# Minibinder substitutions against a HyaD/HybD endopeptidase

The target is a HyaD/HybD family hydrogenase maturation endopeptidase from Gammaproteobacteria.

Target sequence: MPAEIDFLLGDTLDPYPAAEVLVLGLGNCLIEDEGVGVAAIEYLMHHYDFPDEVELLDGGTSGMGLLDDLRNREHVIVLDAVRTGHKPGELVVLKDAQVPAFFRSKVSPHQLALSDVLAVLTLTNEQPGKISVIGVEPVSLKTRVGLSSLVSRQLKPMVEEVILQLSDAGYIVTEKPETSQKQDYYPKQVGM

Starting binder: MRRRIVRQLRRLFEEGSEAALEEFLEALRETGISDDDAEEARRRWRRGEDSIDFAMFIRSLLNR

Modelled complex:
Amino acid sequence: MPAEIDFLLGDTLDPYPAAEVLVLGLGNCLIEDEGVGVAAIEYLMHHYDFPDEVELLDGGTSGMGLLDDLRNREHVIVLDAVRTGHKPGELVVLKDAQVPAFFRSKVSPHQLALSDVLAVLTLTNEQPGKISVIGVEPVSLKTRVGLSSLVSRQLKPMVEEVILQLSDAGYIVTEKPETSQKQDYYPKQVGM
Amino acid sequence: MRRRIVRQLRRLFEEGSEAALEEFLEALRETGISDDDAEEARRRWRRGEDSIDFAMFIRSLLNR
């Protein structure tokens, strides 16, 4: 019986239900603006506290590996670089009926992989109840780490849109105060 | 039965090969769908129908 007890403890850590809302960052940080979704997730994790009903995930380029992460969510908010025909560096927010049309456009590998995962879940009636996309049109996709300056300026607006959608759904998200307080150095304030 | 269809659909999406398609359609036929419906599924996949729309069509066949 002792080995069974150890096994049961491992199982109880695995099978608990996922949070109602998933905030999912997609992309590849090695290809400039393709990293914006992952950068947004990292920013959210570093600067905010979320209730237990909201999970943040750096999904990277995982593809079909996301199946269990997306299963039976009430809402999935996708953060990604998107190509929708808007100007480079533009923030694009897609909700409701706009989202199926976005997936049908088939304009990026992340979009295709995500569509396939959602299709498998749709077959089994485990698809998320709602999907939102918060994206930025890429400016540059060279093989290097870092975002273009135009896309980098959209990082905070992406984050604010996530917070807005969560607030509209009734979730309380609080900003971490420590980073700004610990890092405050304003020499202009001293003796002036 | 339903597990086999899910496994074969996942394989079809991952591989996209004619072999994967034929195995998927065989799994569908074993559930009792008509030859006409299986051929329609083949046509939809070969035309590159959106993955979610394709899955919705397959689900509709299984729920008849």

Every structure described here, and every gain, loss or neutral effect, is computed rather than measured.

## 1. F13L and A55G

With F13L and A55G, the binder is predicted to hold the target far less tightly than the starting design, which is the initial reference. In that design, Phe13 on binder helix 1 rests against target Met64, Asp116, Ala119 and Val120, while Ala55 on helix 4 meets target Ala119 and Thr122. The mutant cannot be placed reliably on the target. Both substitutions remove nonpolar surface, and glycine can destabilize a helix, so either could contribute. Neither is kept.

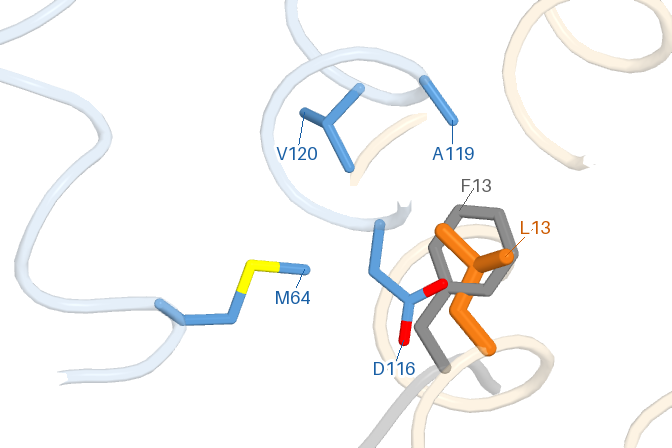
F13L beside target Met64, Asp116, Ala119 and Val120, with the old side chain gray, the new one orange and target residues blue. Dashes in these pictures mark polar contacts in a single prediction; the text goes by what most predictions agree on, which may be fewer bonds.

## 2. M1P and I52V

For M1P and I52V, the predicted binding verdict is unfavorable. The binder's first residue makes no lasting target contact as methionine or proline. On helix 4, Val52 touches target Leu118 and Ala119 as Ile52 does, but with one carbon fewer it may fill the space less well. The reference stands.

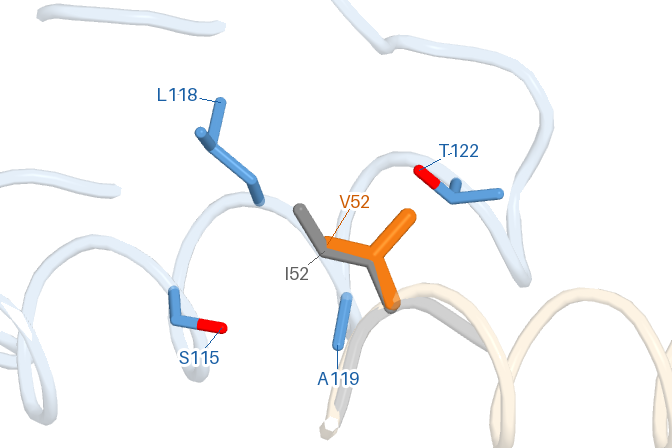
I52V near target Ser115, Leu118, Ala119 and Thr122.

## 3. F13K and A55V

Carrying F13K and A55V, the binder is expected to be much weaker than the reference. No dependable binding arrangement emerges, and the pair is dropped. Lysine would bring a charge near the target's nonpolar Met64 and Val120, while branched valine may crowd target Ala119 and Thr122.

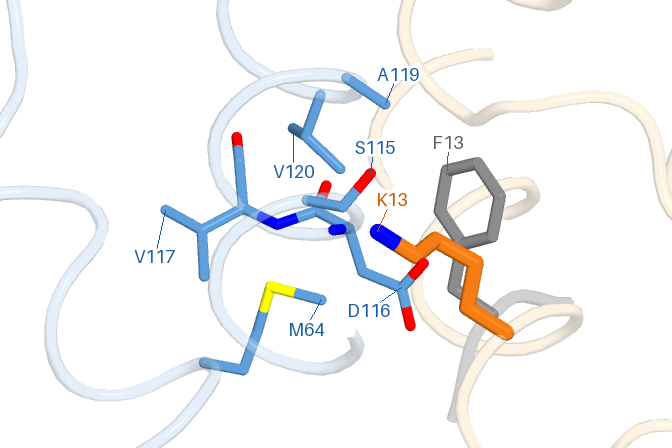
F13K overlaid on the reference pose, near target Met64, Asp116, Ala119 and Val120.

## 4. F13V and R59G

Owing to F13V and R59G, the modelled complex weakens greatly, and its geometry becomes uncertain. In the reference, Arg59 on binder helix 4 lies along target Thr122, Leu123 and Asn125, hydrogen bonding to Asn125 and the Thr122 backbone. Glycine has no side chain to do this, and valine offers less packing surface than binder Phe13. Both are discarded.

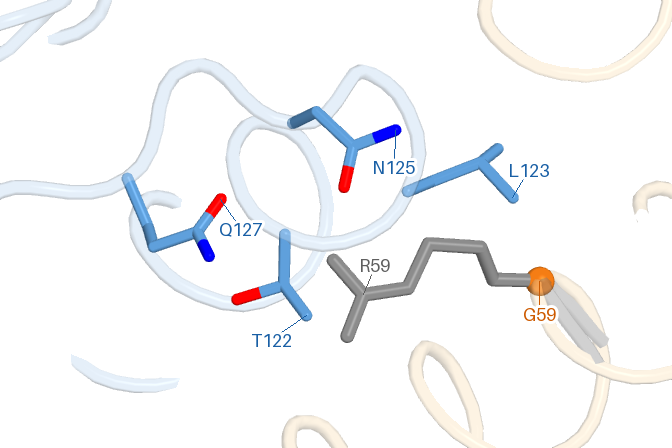
R59G overlaid on the reference pose, near target Thr122, Leu123, Asn125 and Gln127.

## 5. E49D and I52V

The complex with the binder bearing E49D and I52V is predicted to be looser than with the reference, which stays. Binder loop residue Glu49 only grazes target Lys106, and Asp49 keeps no steady contact. Val52 again meets target Leu118 and Ala119. Two setbacks sharing I52V, each with a peripheral partner, suggest that isoleucine fits this patch better.

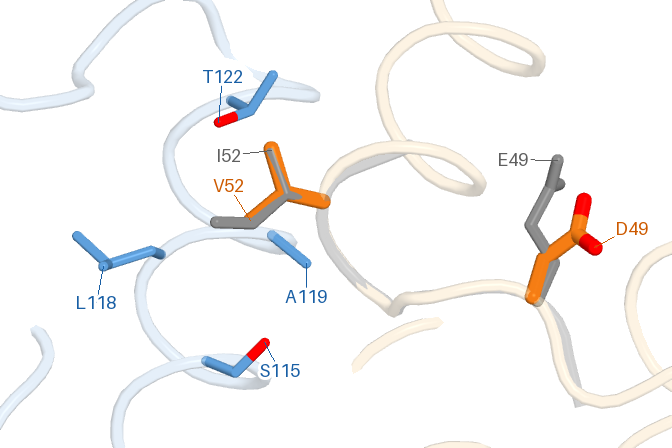
I52V and E49D, with the reference binder overlaid on the new pose and target Ser115, Leu118, Ala119 and Thr122 drawn.

## 6. L9D and F13Y

For this binder, L9D and F13Y severely hinder predicted binding. Leu9 on helix 1 covers target Val120 and Leu123, whereas Asp9 reaches only Leu123, probably at the cost of pressing a charge against a nonpolar surface. Binder residues 13 and 10 both lose target Met64. The binder loop also loses Gly48's backbone hydrogen bond to target Lys106 and Asp50's packing against target Arg104. Neither substitution is retained.

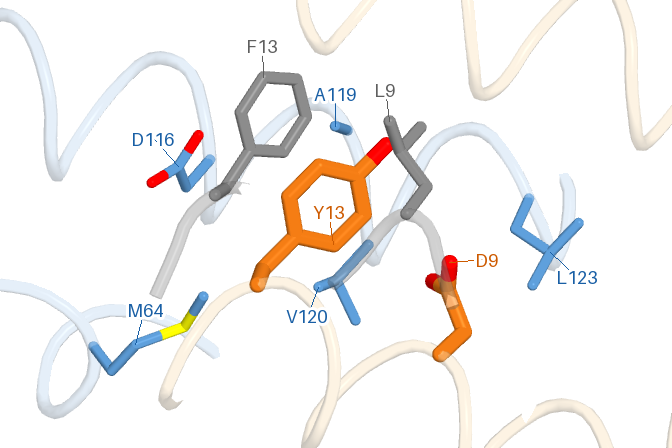
F13Y and L9D with target Met64, Asp116, Ala119, Val120 and Leu123.

## 7. D50E and R59M

With D50E and R59M, the binder appears far less tightly bound in the prediction. In the loop, Glu50 preserves Asp50's contact with target Arg104 and hydrogen bond to Ser115, and adds target Phe103. Binder Met59 still lies against target Thr122 and Leu123 but loses Asn125 and both of arginine's hydrogen bonds. That loss is a plausible cause, though it is not isolated. The reference is unchanged.

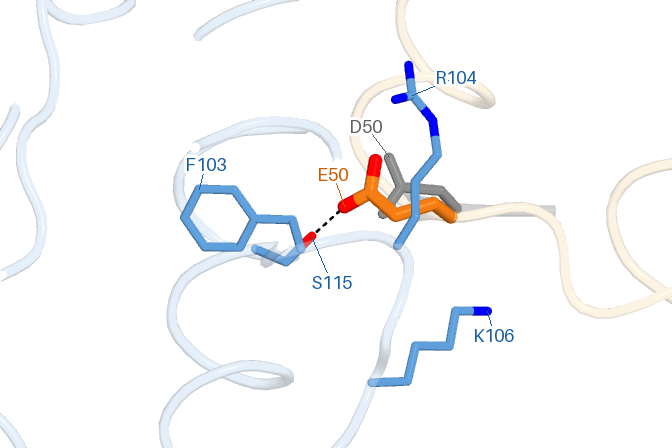
D50E among target Phe103, Arg104, Lys106 and Ser115.

## 8. V6H and S51D

For V6H and S51D, the computed verdict is strongly unfavorable. In the reference, Val6 on binder helix 1 brushes target Val120, Leu123 and Thr124, and Ser51 on helix 4 hydrogen bonds to target Asp116. The mutant has no trustworthy placement and is set aside. Repulsion between the new aspartate and Asp116 is one possible reason.

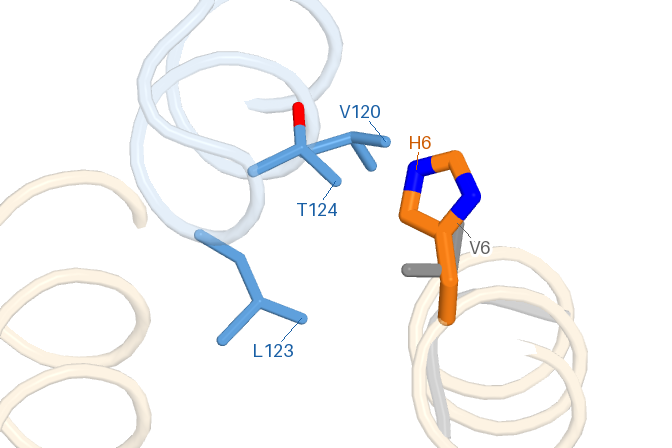
V6H overlaid on the reference pose, near target Val120, Leu123 and Thr124.

## 9. L9F and D50P

Carrying L9F and D50P, the binder is predicted to be stronger than the reference. Phe9 keeps leucine's contacts with target Val120 and Leu123 and adds Ala119, while binder Phe13 gives up Val120. Pro50 stays against target Arg104 but lacks aspartate's hydrogen bond to Ser115. The larger ring may cover the target helix better, and proline may stiffen the binder loop. Both substitutions carry forward in the new reference.

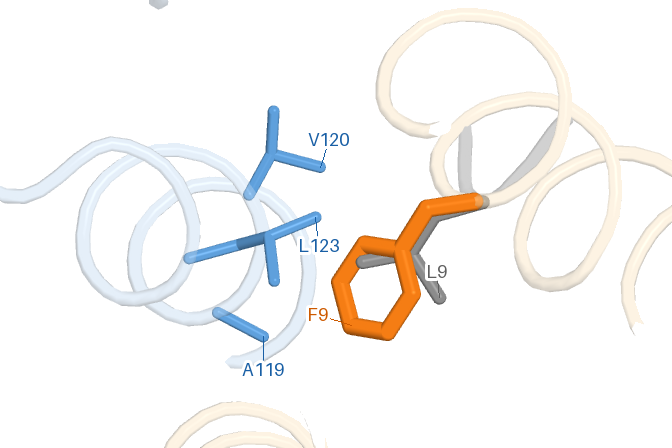
L9F beside target Ala119, Val120 and Leu123.

## 10. S51Y and S60R

Owing to S51Y and S60R, the predicted complex weakens sharply. Binder Tyr51 exchanges serine's hydrogen bond to target Asp116 for contacts with target Pro100, Phe103, Leu118 and Ala119. The binder shifts: its Ile52 leaves target Leu118 and Ala119 for Pro100, its Arg10 loses Leu67, and its Met56 gains Thr122. Position 60 on helix 4 has no steady contact before or after, so tyrosine's bulk is the likelier cause. The pair is dropped.

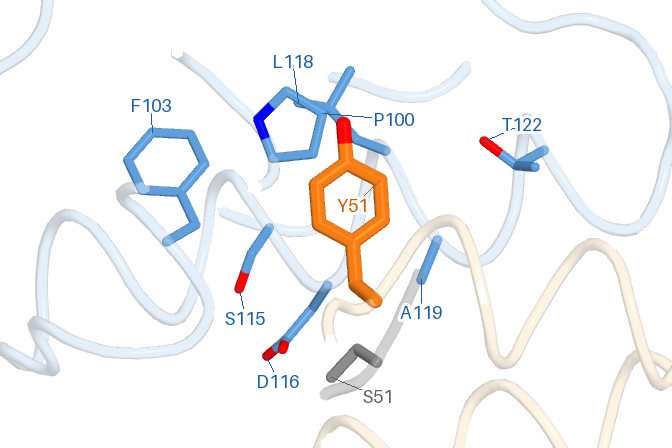
S51Y among target Pro100, Phe103, Asp116, Leu118 and Ala119.

## 11. A55R and I58L

The complex with the binder bearing A55R and I58L is expected to be far looser, and its arrangement is unresolved. Arginine probably lacks room where binder Ala55 faces target Ala119 and Thr122. Leucine could also alter the fit that Ile58, a turn further along helix 4, has against target Leu123. The reference stands.

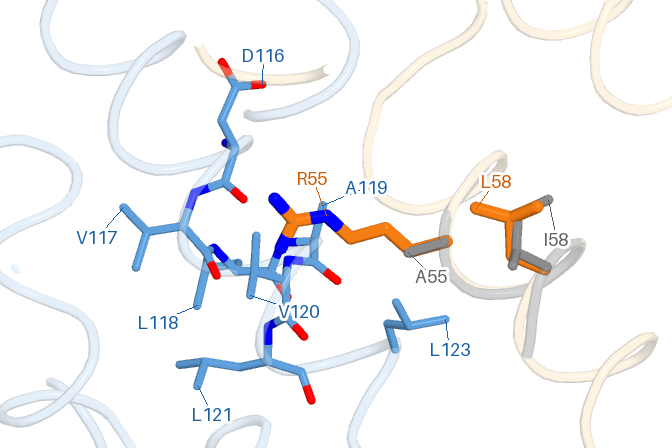
A55R and I58L overlaid on the reference pose, near target Leu118, Ala119, Val120 and Leu123.

## 12. E49K and S51R

For this binder, E49K and S51R greatly hinder computed binding, leaving no reliable bound structure. Binder Glu49 has no steady contact in the reference. Arginine may be too long to replace Ser51 beside target Asp116, despite the complementary charge, and the added positive charges could repel target Arg104 and Lys106. Neither is kept.

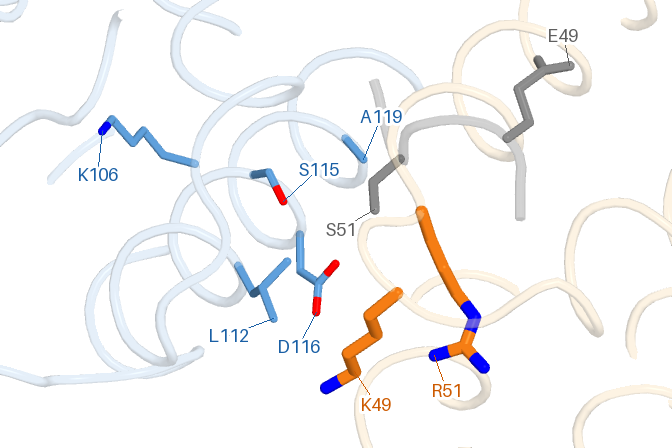
S51R and E49K with target Lys106, Leu112, Ser115, Asp116 and Ala119.

## 13. D53S and A55Y

With D53S and A55Y, the binder is modelled as binding much less tightly, with no convincing position on the target. Serine cannot reproduce the salt bridge from Asp53 on binder helix 4 to target Arg104, and tyrosine may overfill the space at binder position 55. Either could account for the result, and both are discarded.

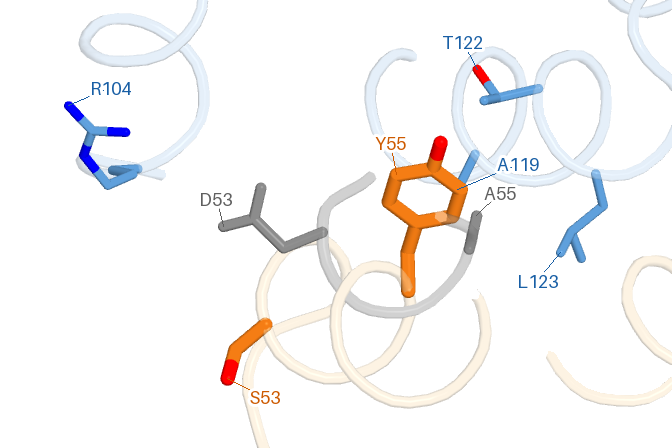
A55Y and D53S with target Arg104, Ala119, Thr122 and Leu123.

## 14. V6L and E49R

For V6L and E49R, the predicted verdict is heavily unfavorable. Binder Leu6 touches target Thr124, as Val6 does in the reference, and Arg49 gains a contact with target Lys106. The binder's Arg10 trades target Met64 for Val120, and its Ile52 loses target Ala119. Bringing two positive side chains together and loosening Ile52's packing may both be costly. The reference stays.

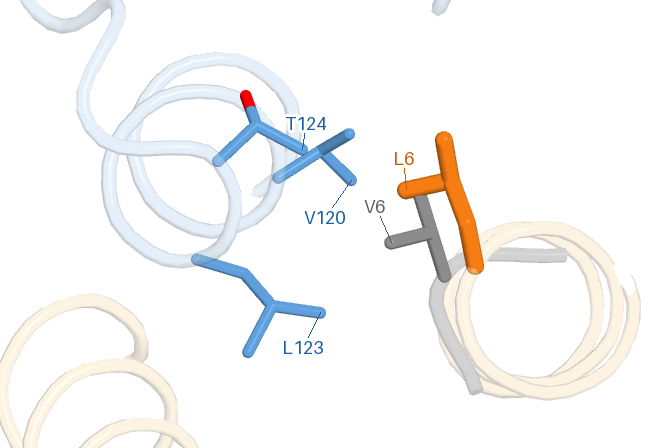
V6L near target Val120, Leu123 and Thr124.

## 15. F13L and S51V

Carrying F13L and S51V, the binder is expected to be stronger than the reference. Leu13 retains target Asp116 but loses Ala119. Val51 gives up serine's hydrogen bond to Asp116 and nestles against target Ser115 and Ala119. Binder Met56 gains target Thr122, and Arg59 adds a hydrogen bond to target Gln127. Meanwhile, binder Arg10 moves from target Met64 and Leu67 to Val120, and Val6 loses target Thr124.

Compact valine may seat helix 4 better. F13L also occurs in mutant 1, so that loss probably reflects A55G or the different neighboring residues. This mutant becomes the reference.

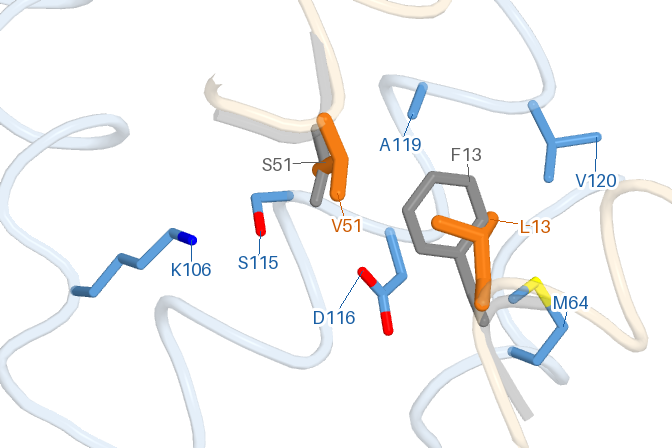
F13L and S51V with target Met64, Ser115, Asp116, Ala119 and Val120.

## 16. R10I and D53E

After R10I and D53E, the modelled complex stays about as strong as before. On binder helix 1, Ile10 touches target Val120 as Arg10 does, suggesting that this contact needs no charge. Binder Glu53 maintains the salt bridge to target Arg104. The reference is retained.

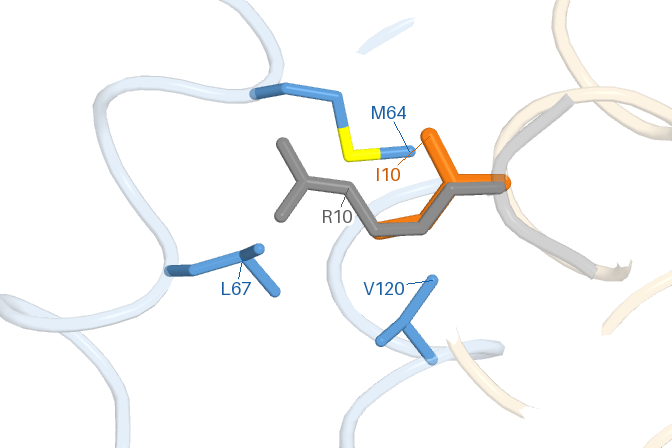
R10I near target Met64, Leu67 and Val120.

## 17. M1P and D53E

The complex with the binder bearing M1P and D53E is predicted to be about as tight as with the reference. Pro1 loses the contact that Met1 now makes with target Thr124, apparently at little cost, and Glu53 again pairs with target Arg104. Neither is carried forward.

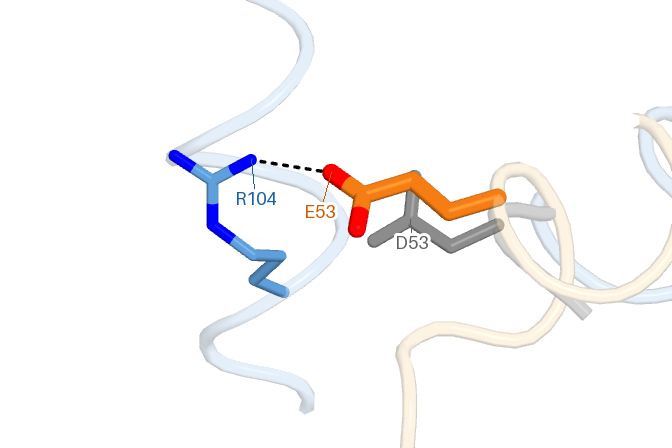
D53E beside target Arg104.

## What this target wants from a binder

The best design is mutant 15, which combines L9F, F13L, D50P and S51V. It is predicted to bind far better than the starting design, with a confidently modelled interface.

Final binder: MRRRIVRQFRRLLEEGSEAALEEFLEALRETGISDDDAEEARRRWRRGEPVIDFAMFIRSLLNR

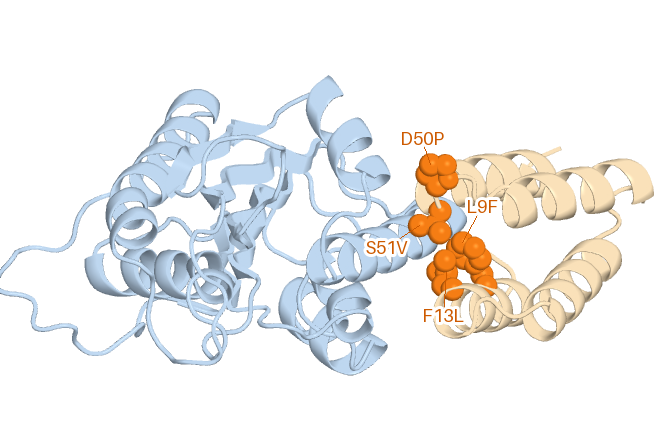
The final complex, with the target pale blue, the binder pale orange and side chains that differ from the start as orange spheres.

The predictions favor nonpolar coverage of the target helix from Ser115 to Thr124. On the binder, that means an aromatic Phe9 over target Ala119, Val120 and Leu123, a compact Val51 against target Ser115 and Ala119, and isoleucine rather than valine at 52, against target Phe103, Leu118 and Ala119. A small Ala55, together with Met56 and Ile58, covers target Thr122 and Leu123. Leucine suffices at binder position 13 alongside Phe9 and Val51.

At the edges, the favored binder has Pro50 and an acidic residue 53, aspartate or glutamate, against target Arg104. Its Arg59 hydrogen bonds to target Asn125, Gln127 and the Thr122 backbone. Binder positions 1 and 10 seem tolerant.

The predictions disfavor binders with aspartate at 9, bulky or charged residues at 51, positive charge at 49, or any of the tested replacements for Ala55 and Arg59. Because all substitutions come in pairs, these preferences at single positions remain inferences.